Researcher: The target is a two-component system response regulator from Planctomycetota, with the sequence: MKKDDLKILWVEDSIGDILLIKEAFAQVGLTHRIDVLSDGTDALNYLLLRGRYQRASRPDLIILDLNLPGVSGRDIMKEIKNDANLMNIPLVVLTSSNADRDVLEGFDISRCLYLVKPTTFDDLVKIAGQIRDFLLSLSK

The starting minibinder is: MEDFDDVDYENFDEEELEKVRKQLLRRYGENPSAEDVRKQIDKVKEVLRNSSDQYEEWEVDDLKERLFILREFYEEIERRERQ

Predicted starting complex, target first:
Amino acid sequence: MKKDDLKILWVEDSIGDILLIKEAFAQVGLTHRIDVLSDGTDALNYLLLRGRYQRASRPDLIILDLNLPGVSGRDIMKEIKNDANLMNIPLVVLTSSNADRDVLEGFDISRCLYLVKPTTFDDLVKIAGQIRDFLLSLSK
Amino acid sequence: MEDFDDVDYENFDEEELEKVRKQLLRRYGENPSAEDVRKQIDKVKEVLRNSSDQYEEWEVDDLKERLFILREFYEEIERRERQ
């Protein structure tokens, strides 16, 4: 798959964060297709191809905030870990607190990032650059 | 051009405003500096000024609510530092 054709699933319910982080992504040249889901139940159904998501395509990268309405981000991580088809999808946890790093226990460290949302846009651009570089490093 | 210092806070949906406040407290509740909050205020104003015609009305409303909450944080920090 070409780098420009990669599909990112981003699970995030904060409208302001979505808009500002998209601005940061644009600044670092990350223009891949990003599908945003704002509810943890929808995200889980998407990943498990349930209901209206029966024909969803597998994402090439998951970006996940742990603070979600509906099914929690921790519960989504648990379902990913228990499904061999999902566990191999590269994963970025992008969330407001460093307190939950244990969610990555059992994942391949080389295919996961844990990133804490910073308080300034300049630092968001740095985070966006880290995500871009991570995605590029997954060239197989 | 428009500086968004005069955002009409009385027209905010209180439930939506509280949702945005909770989201920002998770990130800023660990004693952010006044400088960091000010920089974020300036960025949100810039986005509203330069890009708001590209956003849906509810996205613009969320950014305005974010701006209001960040100003509350900034004024409280400044008040504490003046003693």

Modeller: Every structure and binding outcome here is a computed prediction rather than a measurement.

Researcher: The first step is R26→Y/R27→Y/D36→E. On the target, N67 meets binder R26, T120 meets binder D36, and D17, K117 and P118 meet binder R27. Does the variant retain, exceed or fall short of the starting design's binding?

Modeller: It is predicted to fall far short, with no reliable placement on the target. Losing R27's salt bridge to target D17 may contribute, but the swaps can't be separated.

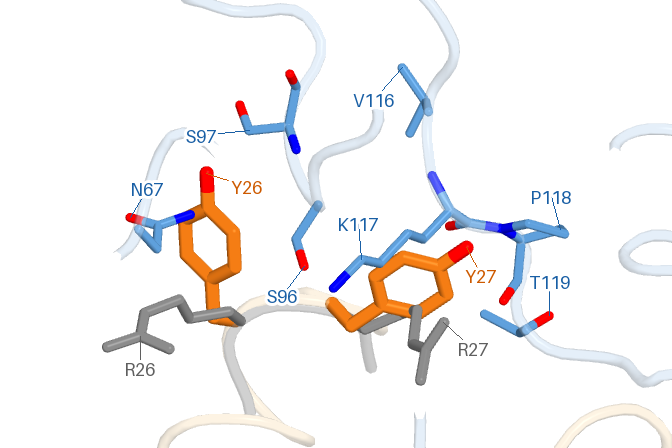
R26→Y and R27→Y are overlaid on the earlier pose near target N67, K117 and P118, with old side chains gray, new ones orange and target residues blue. The close-ups each come from a single predicted structure, whose polar contacts are dashed; the text follows the consensus of the predictions, so the two can differ.

Researcher: Binder D62 rests against the target's I15 and hydrogen-bonds to its G16 backbone. Is D62→T predicted to bind more strongly?

Modeller: No, it appears to bind far more weakly, and its position is uncertain. Threonine branches close to the backbone and probably can't reproduce that hydrogen bond.

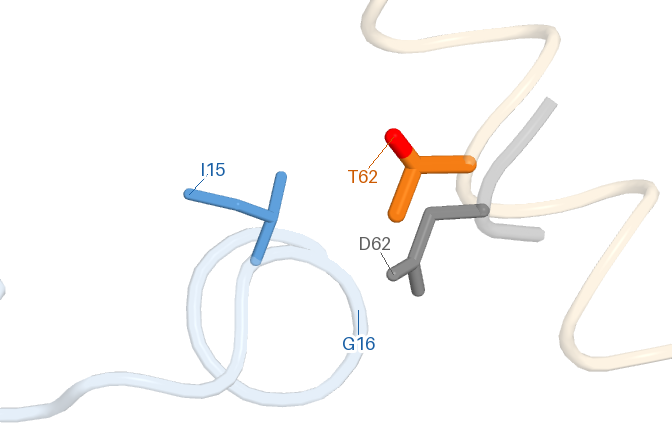
D62→T is shown beside target I15 and G16.

Researcher: Y55, in a binder loop, lies against target L19 and hydrogen-bonds to target E23. What would you expect from Y55→R?

Modeller: Expect much weaker binding, with no convincing complex. Arginine could pair with a glutamate, but the ring's fit against the leucine may matter more.

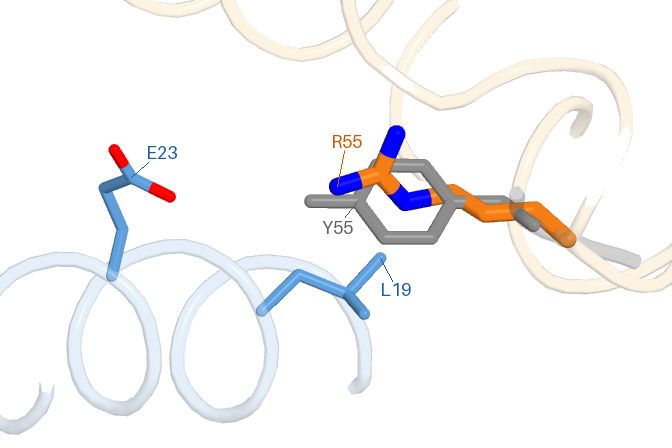
Y55→R is shown with target L19 and E23.

Researcher: Y28, in the binder's first helix, leans on target T119 and hydrogen-bonds to its backbone. Would binding suffer with Y28→N?

Modeller: No, predicted binding improves, so this becomes the parent, the design that further swaps build on. N28 only grazes target T119. Binder Q40 trades its hydrogen bond to the target's F121 backbone for contact with T119, while binder K39 and K43 reach target T120 and L20, respectively. The smaller residue may let the second helix settle differently.

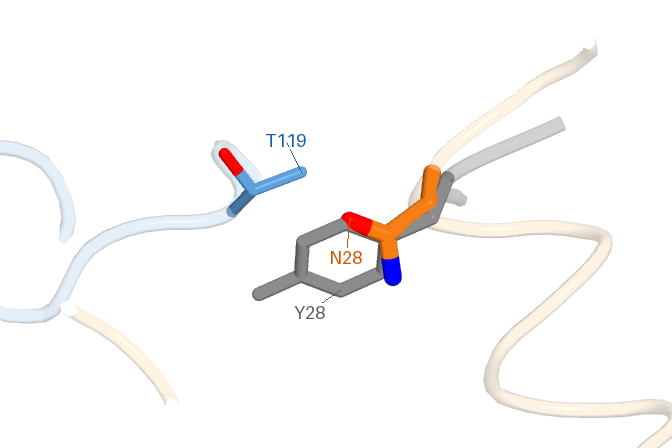
Y28→N is shown next to target T119.

Researcher: W58, in the binder's third helix, touches target I15. How does W58→E compare with the parent?

Modeller: It retains about the same predicted binding and isn't kept. Glutamate still reaches target I15, suggesting the large ring is dispensable.

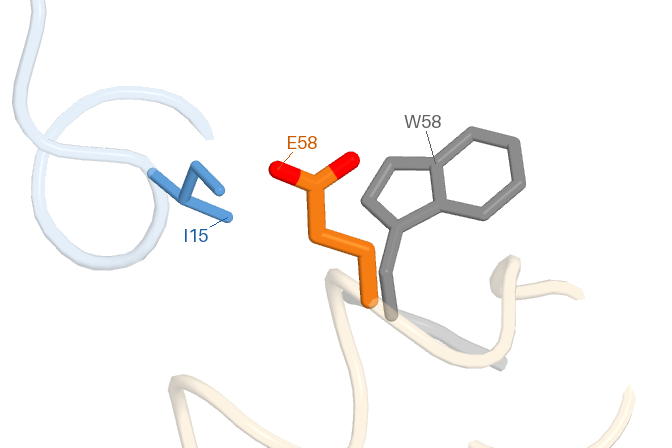
W58→E is shown against target I15.

Researcher: Binder D62 still contacts the target's I15 and G16 backbone. Does D62→N strengthen binding?

Modeller: No, it is modelled as far weaker. N62 keeps both contacts, so they don't explain the drop. Elsewhere, binder Y55 regains a hydrogen bond to target E23, but binder K39 leaves target T120, and binder K43 loses target L20 and a salt bridge to E23. Those losses may be responsible.

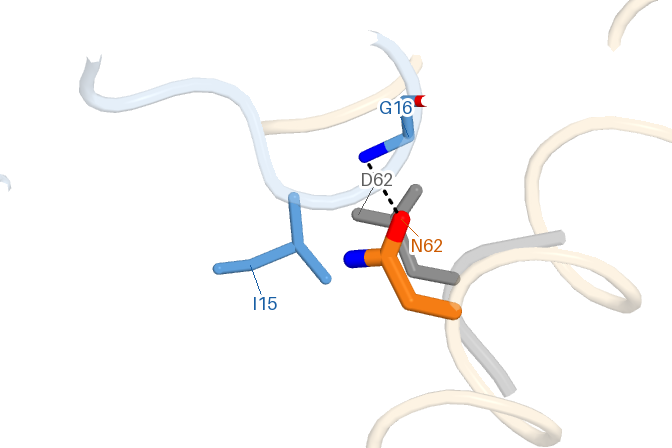
D62→N is shown beside target I15 and G16.

Researcher: What should I expect from K22→R/R27→Q/N28→Y in the first helix? K22 has no lasting contact and N28 skims target T119. R27 pairs with the target's D17, lies against its K117 and hydrogen-bonds to its P118 backbone.

Modeller: Expect far weaker binding, with no dependable pose. Glutamine can't supply the salt bridge, and tyrosine reverses an earlier gain, but no swap can be blamed individually.

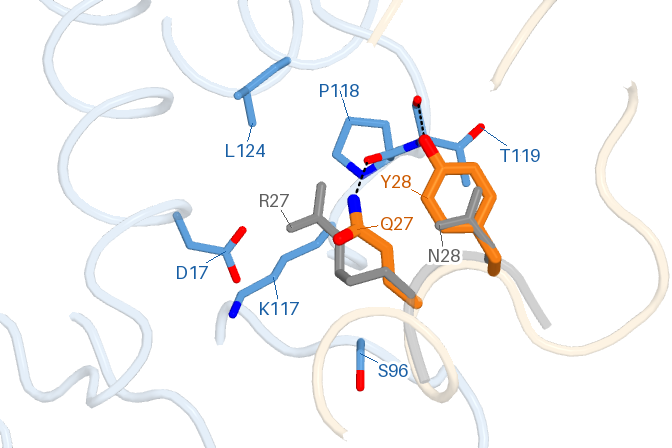
R27→Q and N28→Y are shown near target D17, K117, P118 and T119.

Researcher: Binder Y55 sits on target L19. If Y55→I were made, would binding suffer?

Modeller: Yes, severely in the prediction, which finds no clear docking arrangement. With arginine also failing, neither length nor hydrophobicity seems to replace tyrosine's broad, flat ring.

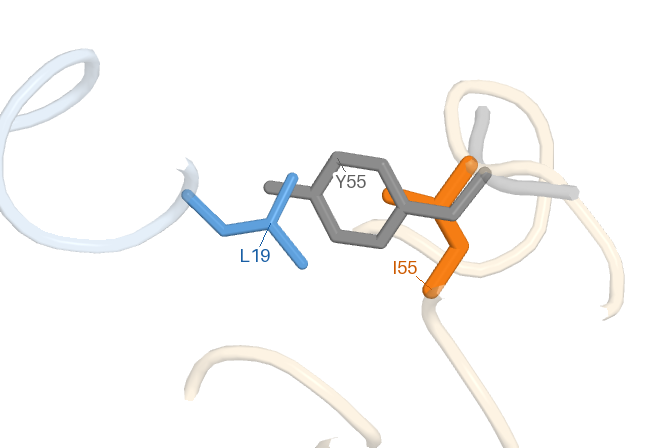
Y55→I is overlaid on the earlier pose beside target L19.

Researcher: Q40, in the binder's second helix, touches target T119. Does Q40→E match the parent?

Modeller: Its predicted binding falls far short, and the complex is poorly defined. The shape hardly changes, so the cost probably comes from putting a negative charge at the interface or losing the amide's hydrogen-bond donor.

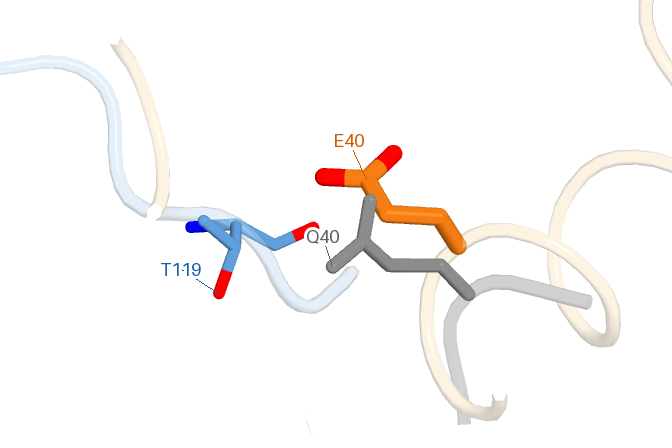
Q40→E is overlaid on the earlier pose beside target T119.

Researcher: S51, further along that helix, makes no consistent target contact. Is S51→K predicted to bind more strongly?

Modeller: Yes, it appears stronger, and K51 joins N28 in the parent. Lysine forms a salt bridge with target E23, although binder K43 slips off target L20. Its length and positive charge probably recruit a partner that serine couldn't reach.

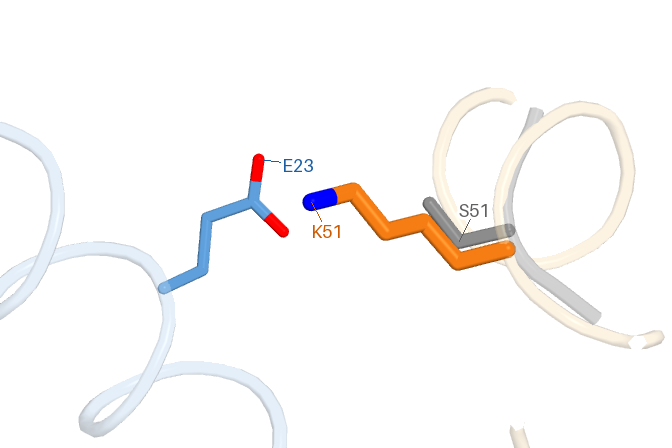
S51→K is shown with target E23.

Researcher: On this parent, binder D62 again meets target I15 and G16. What would you expect from D62→N now?

Modeller: Expect roughly unchanged binding, so the parent stays. N62 holds the same contacts, while binder E59 loses target I15. The swap was very costly before; perhaps K51's hold on target E23 now makes the interface more tolerant.

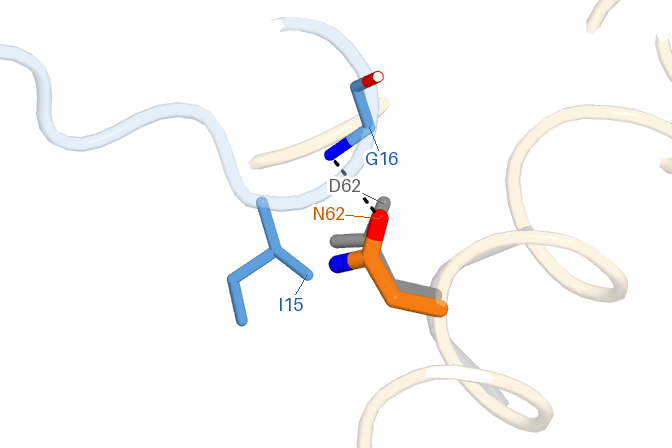
D62→N is shown near target I15 and G16.

Researcher: Binder Q23 hydrogen-bonds to target S14, and binder Y55 covers target L19. R66, in the third helix, lies across the target's G16 and L20 and pairs with its D17. Would Q23→R/Y55→R/R66→F hurt binding?

Modeller: Yes, predicted binding suffers greatly, and no trustworthy pose emerges. Phenylalanine can't form the salt bridge, but Y55→R was already damaging alone, so this doesn't establish how much R66 matters.

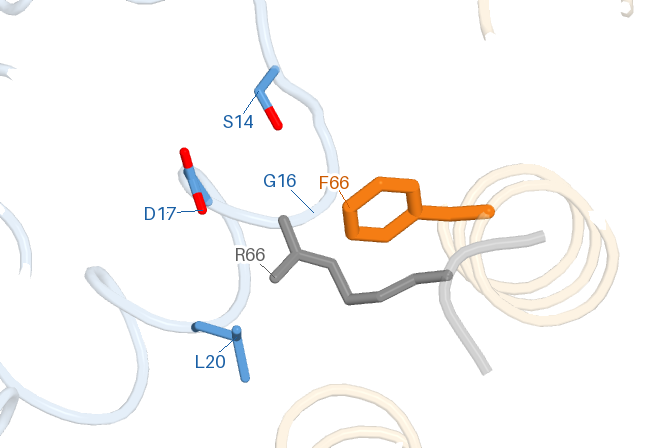
R66→F is shown among target S14, G16, D17 and L20.

Researcher: Binder N28 only brushes target T119. Does N28→Y alone retain, exceed or fall short of the parent's binding?

Modeller: It falls short in the prediction. Tyrosine recovers its packing and backbone hydrogen bond at target T119, but binder Q40 switches back from there to the target's F121 backbone, and binder K39 loses target T120. The ring's own contacts seem to come at the second helix's expense.

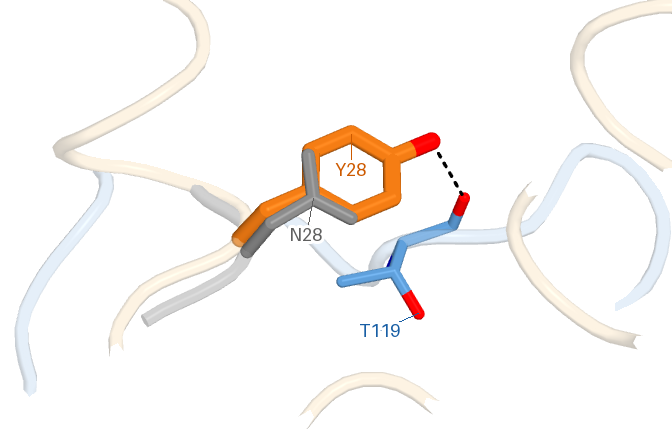
N28→Y is shown next to target T119.

Researcher: M1, at the binder's tip, has no regular contact. V47, in the second helix, just reaches target L20 and E23, and binder D62 meets target I15 and G16. Is M1→S/V47→L/D62→N predicted to bind more strongly?

Modeller: Yes, it appears to, and all three swaps enter the parent. L47 nestles against target L20 and E23, N62 keeps the aspartate's contacts, and S1 stays uninvolved. Binder R27's charge also no longer sits close to the like charge of target K117. Since D62→N alone was neutral on the same parent, leucine's longer reach is a plausible explanation, though it isn't isolated.

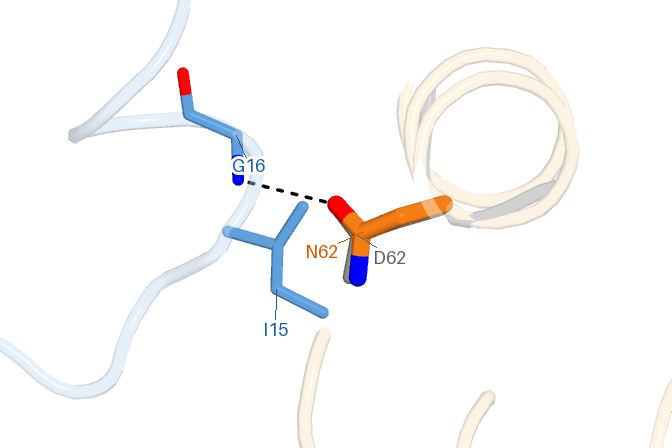
D62→N is shown with target I15 and G16.

Researcher: Binder Q40 rests on target T119. What would you expect from Q40→N?

Modeller: Expect weaker binding, likely. N40 hydrogen-bonds to the target's T119 backbone, but binder K39 loses target T120, and R27's charge again approaches target K117. The shorter amide may pull its neighbours into a poorer fit.

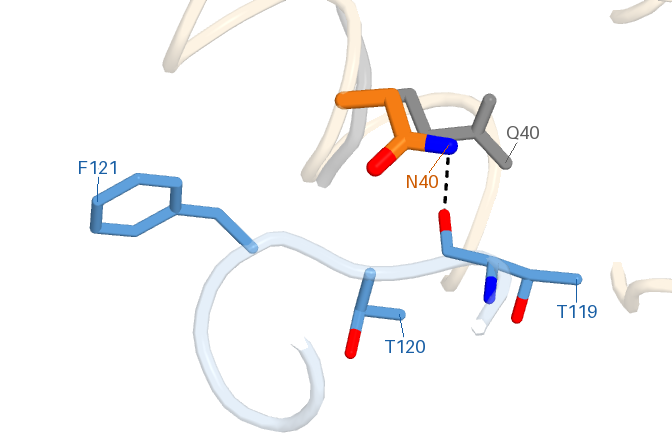
Q40→N is shown near target T119, T120 and F121.

Researcher: R38, in the binder's second helix, has no stable target contact. Would R38→K cost any binding?

Modeller: No, predicted binding holds steady, and the parent is unchanged. Lysine doesn't engage the target either, and it preserves the charge.

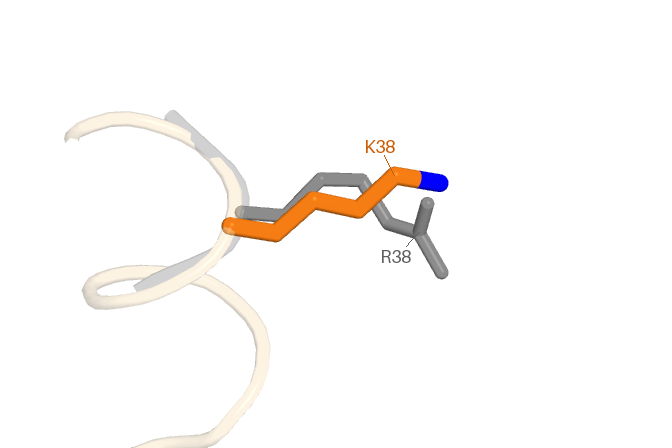
R38→K is shown with no target residue close enough to draw.

Researcher: D8, in a binder loop, also lacks a target partner. Where does D8→R stand against the parent?

Modeller: It retains similar computed binding and isn't carried forward. Arginine finds no partner either, so the charge reversal is probably too remote to matter.

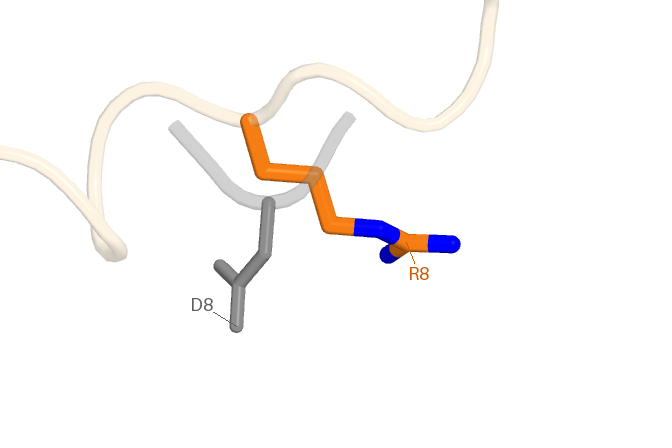
D8→R is shown with no target residue nearby.

Researcher: In the binder, first-helix L25 makes no persistent contact, while N28 grazes target T119 and Q40 presses on it. Is L25→R/N28→Y/Q40→M predicted to be stronger?

Modeller: No, it appears comparable, so the parent stands. R25 stays uninvolved, Y28 regains its hold on target T119, and M40 lies against target L20 and T120. Binder D36 hydrogen-bonds to target T119, and binder R66 takes over Q23's hydrogen bonding to target S14. Against that, binder K39 loses target T120 and R27's charge nears target K117. Methionine might offset tyrosine's earlier cost, but this step can't show that.

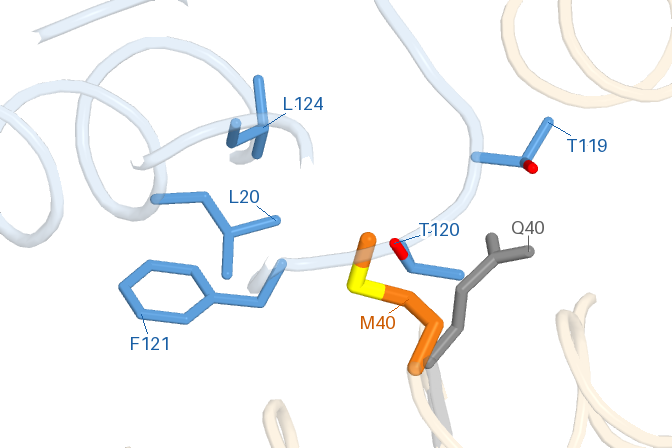
Q40→M is shown among target L20, T119, T120 and F121.

Researcher: Binder R27 bridges the target's D17 and P118 backbone while touching its K117. What would you expect from R27→K?

Modeller: Expect far weaker binding, with no credible placement. Lysine keeps the charge, so the site probably needs arginine's flat guanidinium group, which can donate hydrogen bonds to both partners at once.

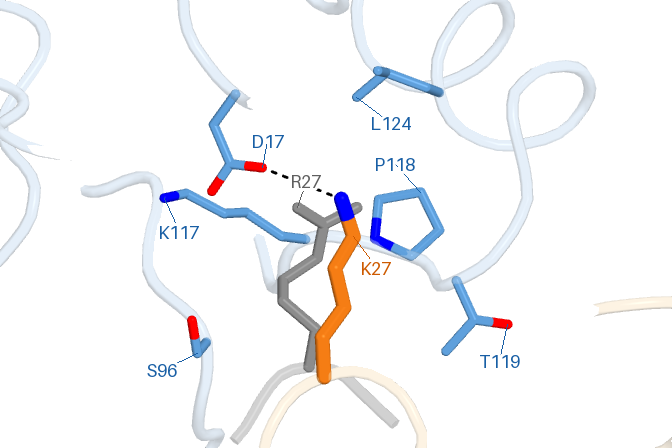
R27→K is shown near target D17, K117 and P118.

Researcher: Which design is best overall?

Modeller: The one carrying M1→S/Y28→N/V47→L/S51→K/D62→N. Its interface is confidently modelled, and it is predicted to bind far better than the start. Its sequence is: SEDFDDVDYENFDEEELEKVRKQLLRRNGENPSAEDVRKQIDKVKELLRNKSDQYEEWEVDNLKERLFILREFYEEIERRERQ

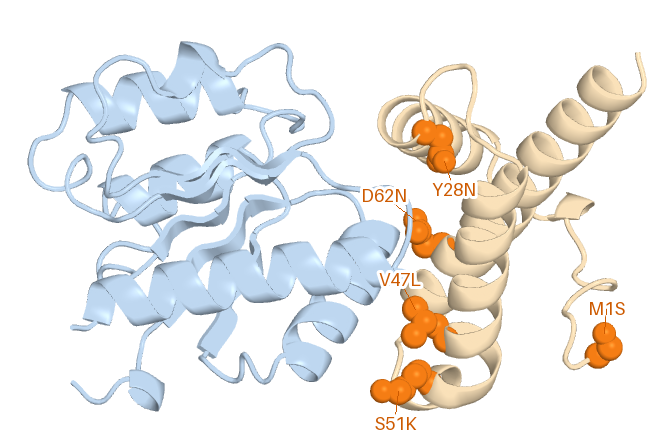
The whole final complex is shown with the target pale blue, the binder pale orange and side chains that differ from the start as orange spheres.

Researcher: What does this target want from a binder?

Modeller: The predictions favor arginine at binder position 27, linking the target's D17 and P118 backbone, and tyrosine at 55, covering its L19. Binder R66 also pairs with target D17, though its importance isn't tested alone. Along the second helix they favor lysine at 51 for target E23, probably leucine at 47 for target L20, and a long, uncharged side chain at 40. With glutamine there, asparagine beats tyrosine at 28 despite touching the target less. Position 62 suits a small polar group that reaches the target's G16 backbone: aspartate, or asparagine once K51 is present.

They argue against lysine at 27, arginine or isoleucine at 55, threonine at 62, and glutamate or asparagine at 40. The swaps at 8, 38 and 58 make little predicted difference, whereas at the key contacts even a conservative swap can be costly.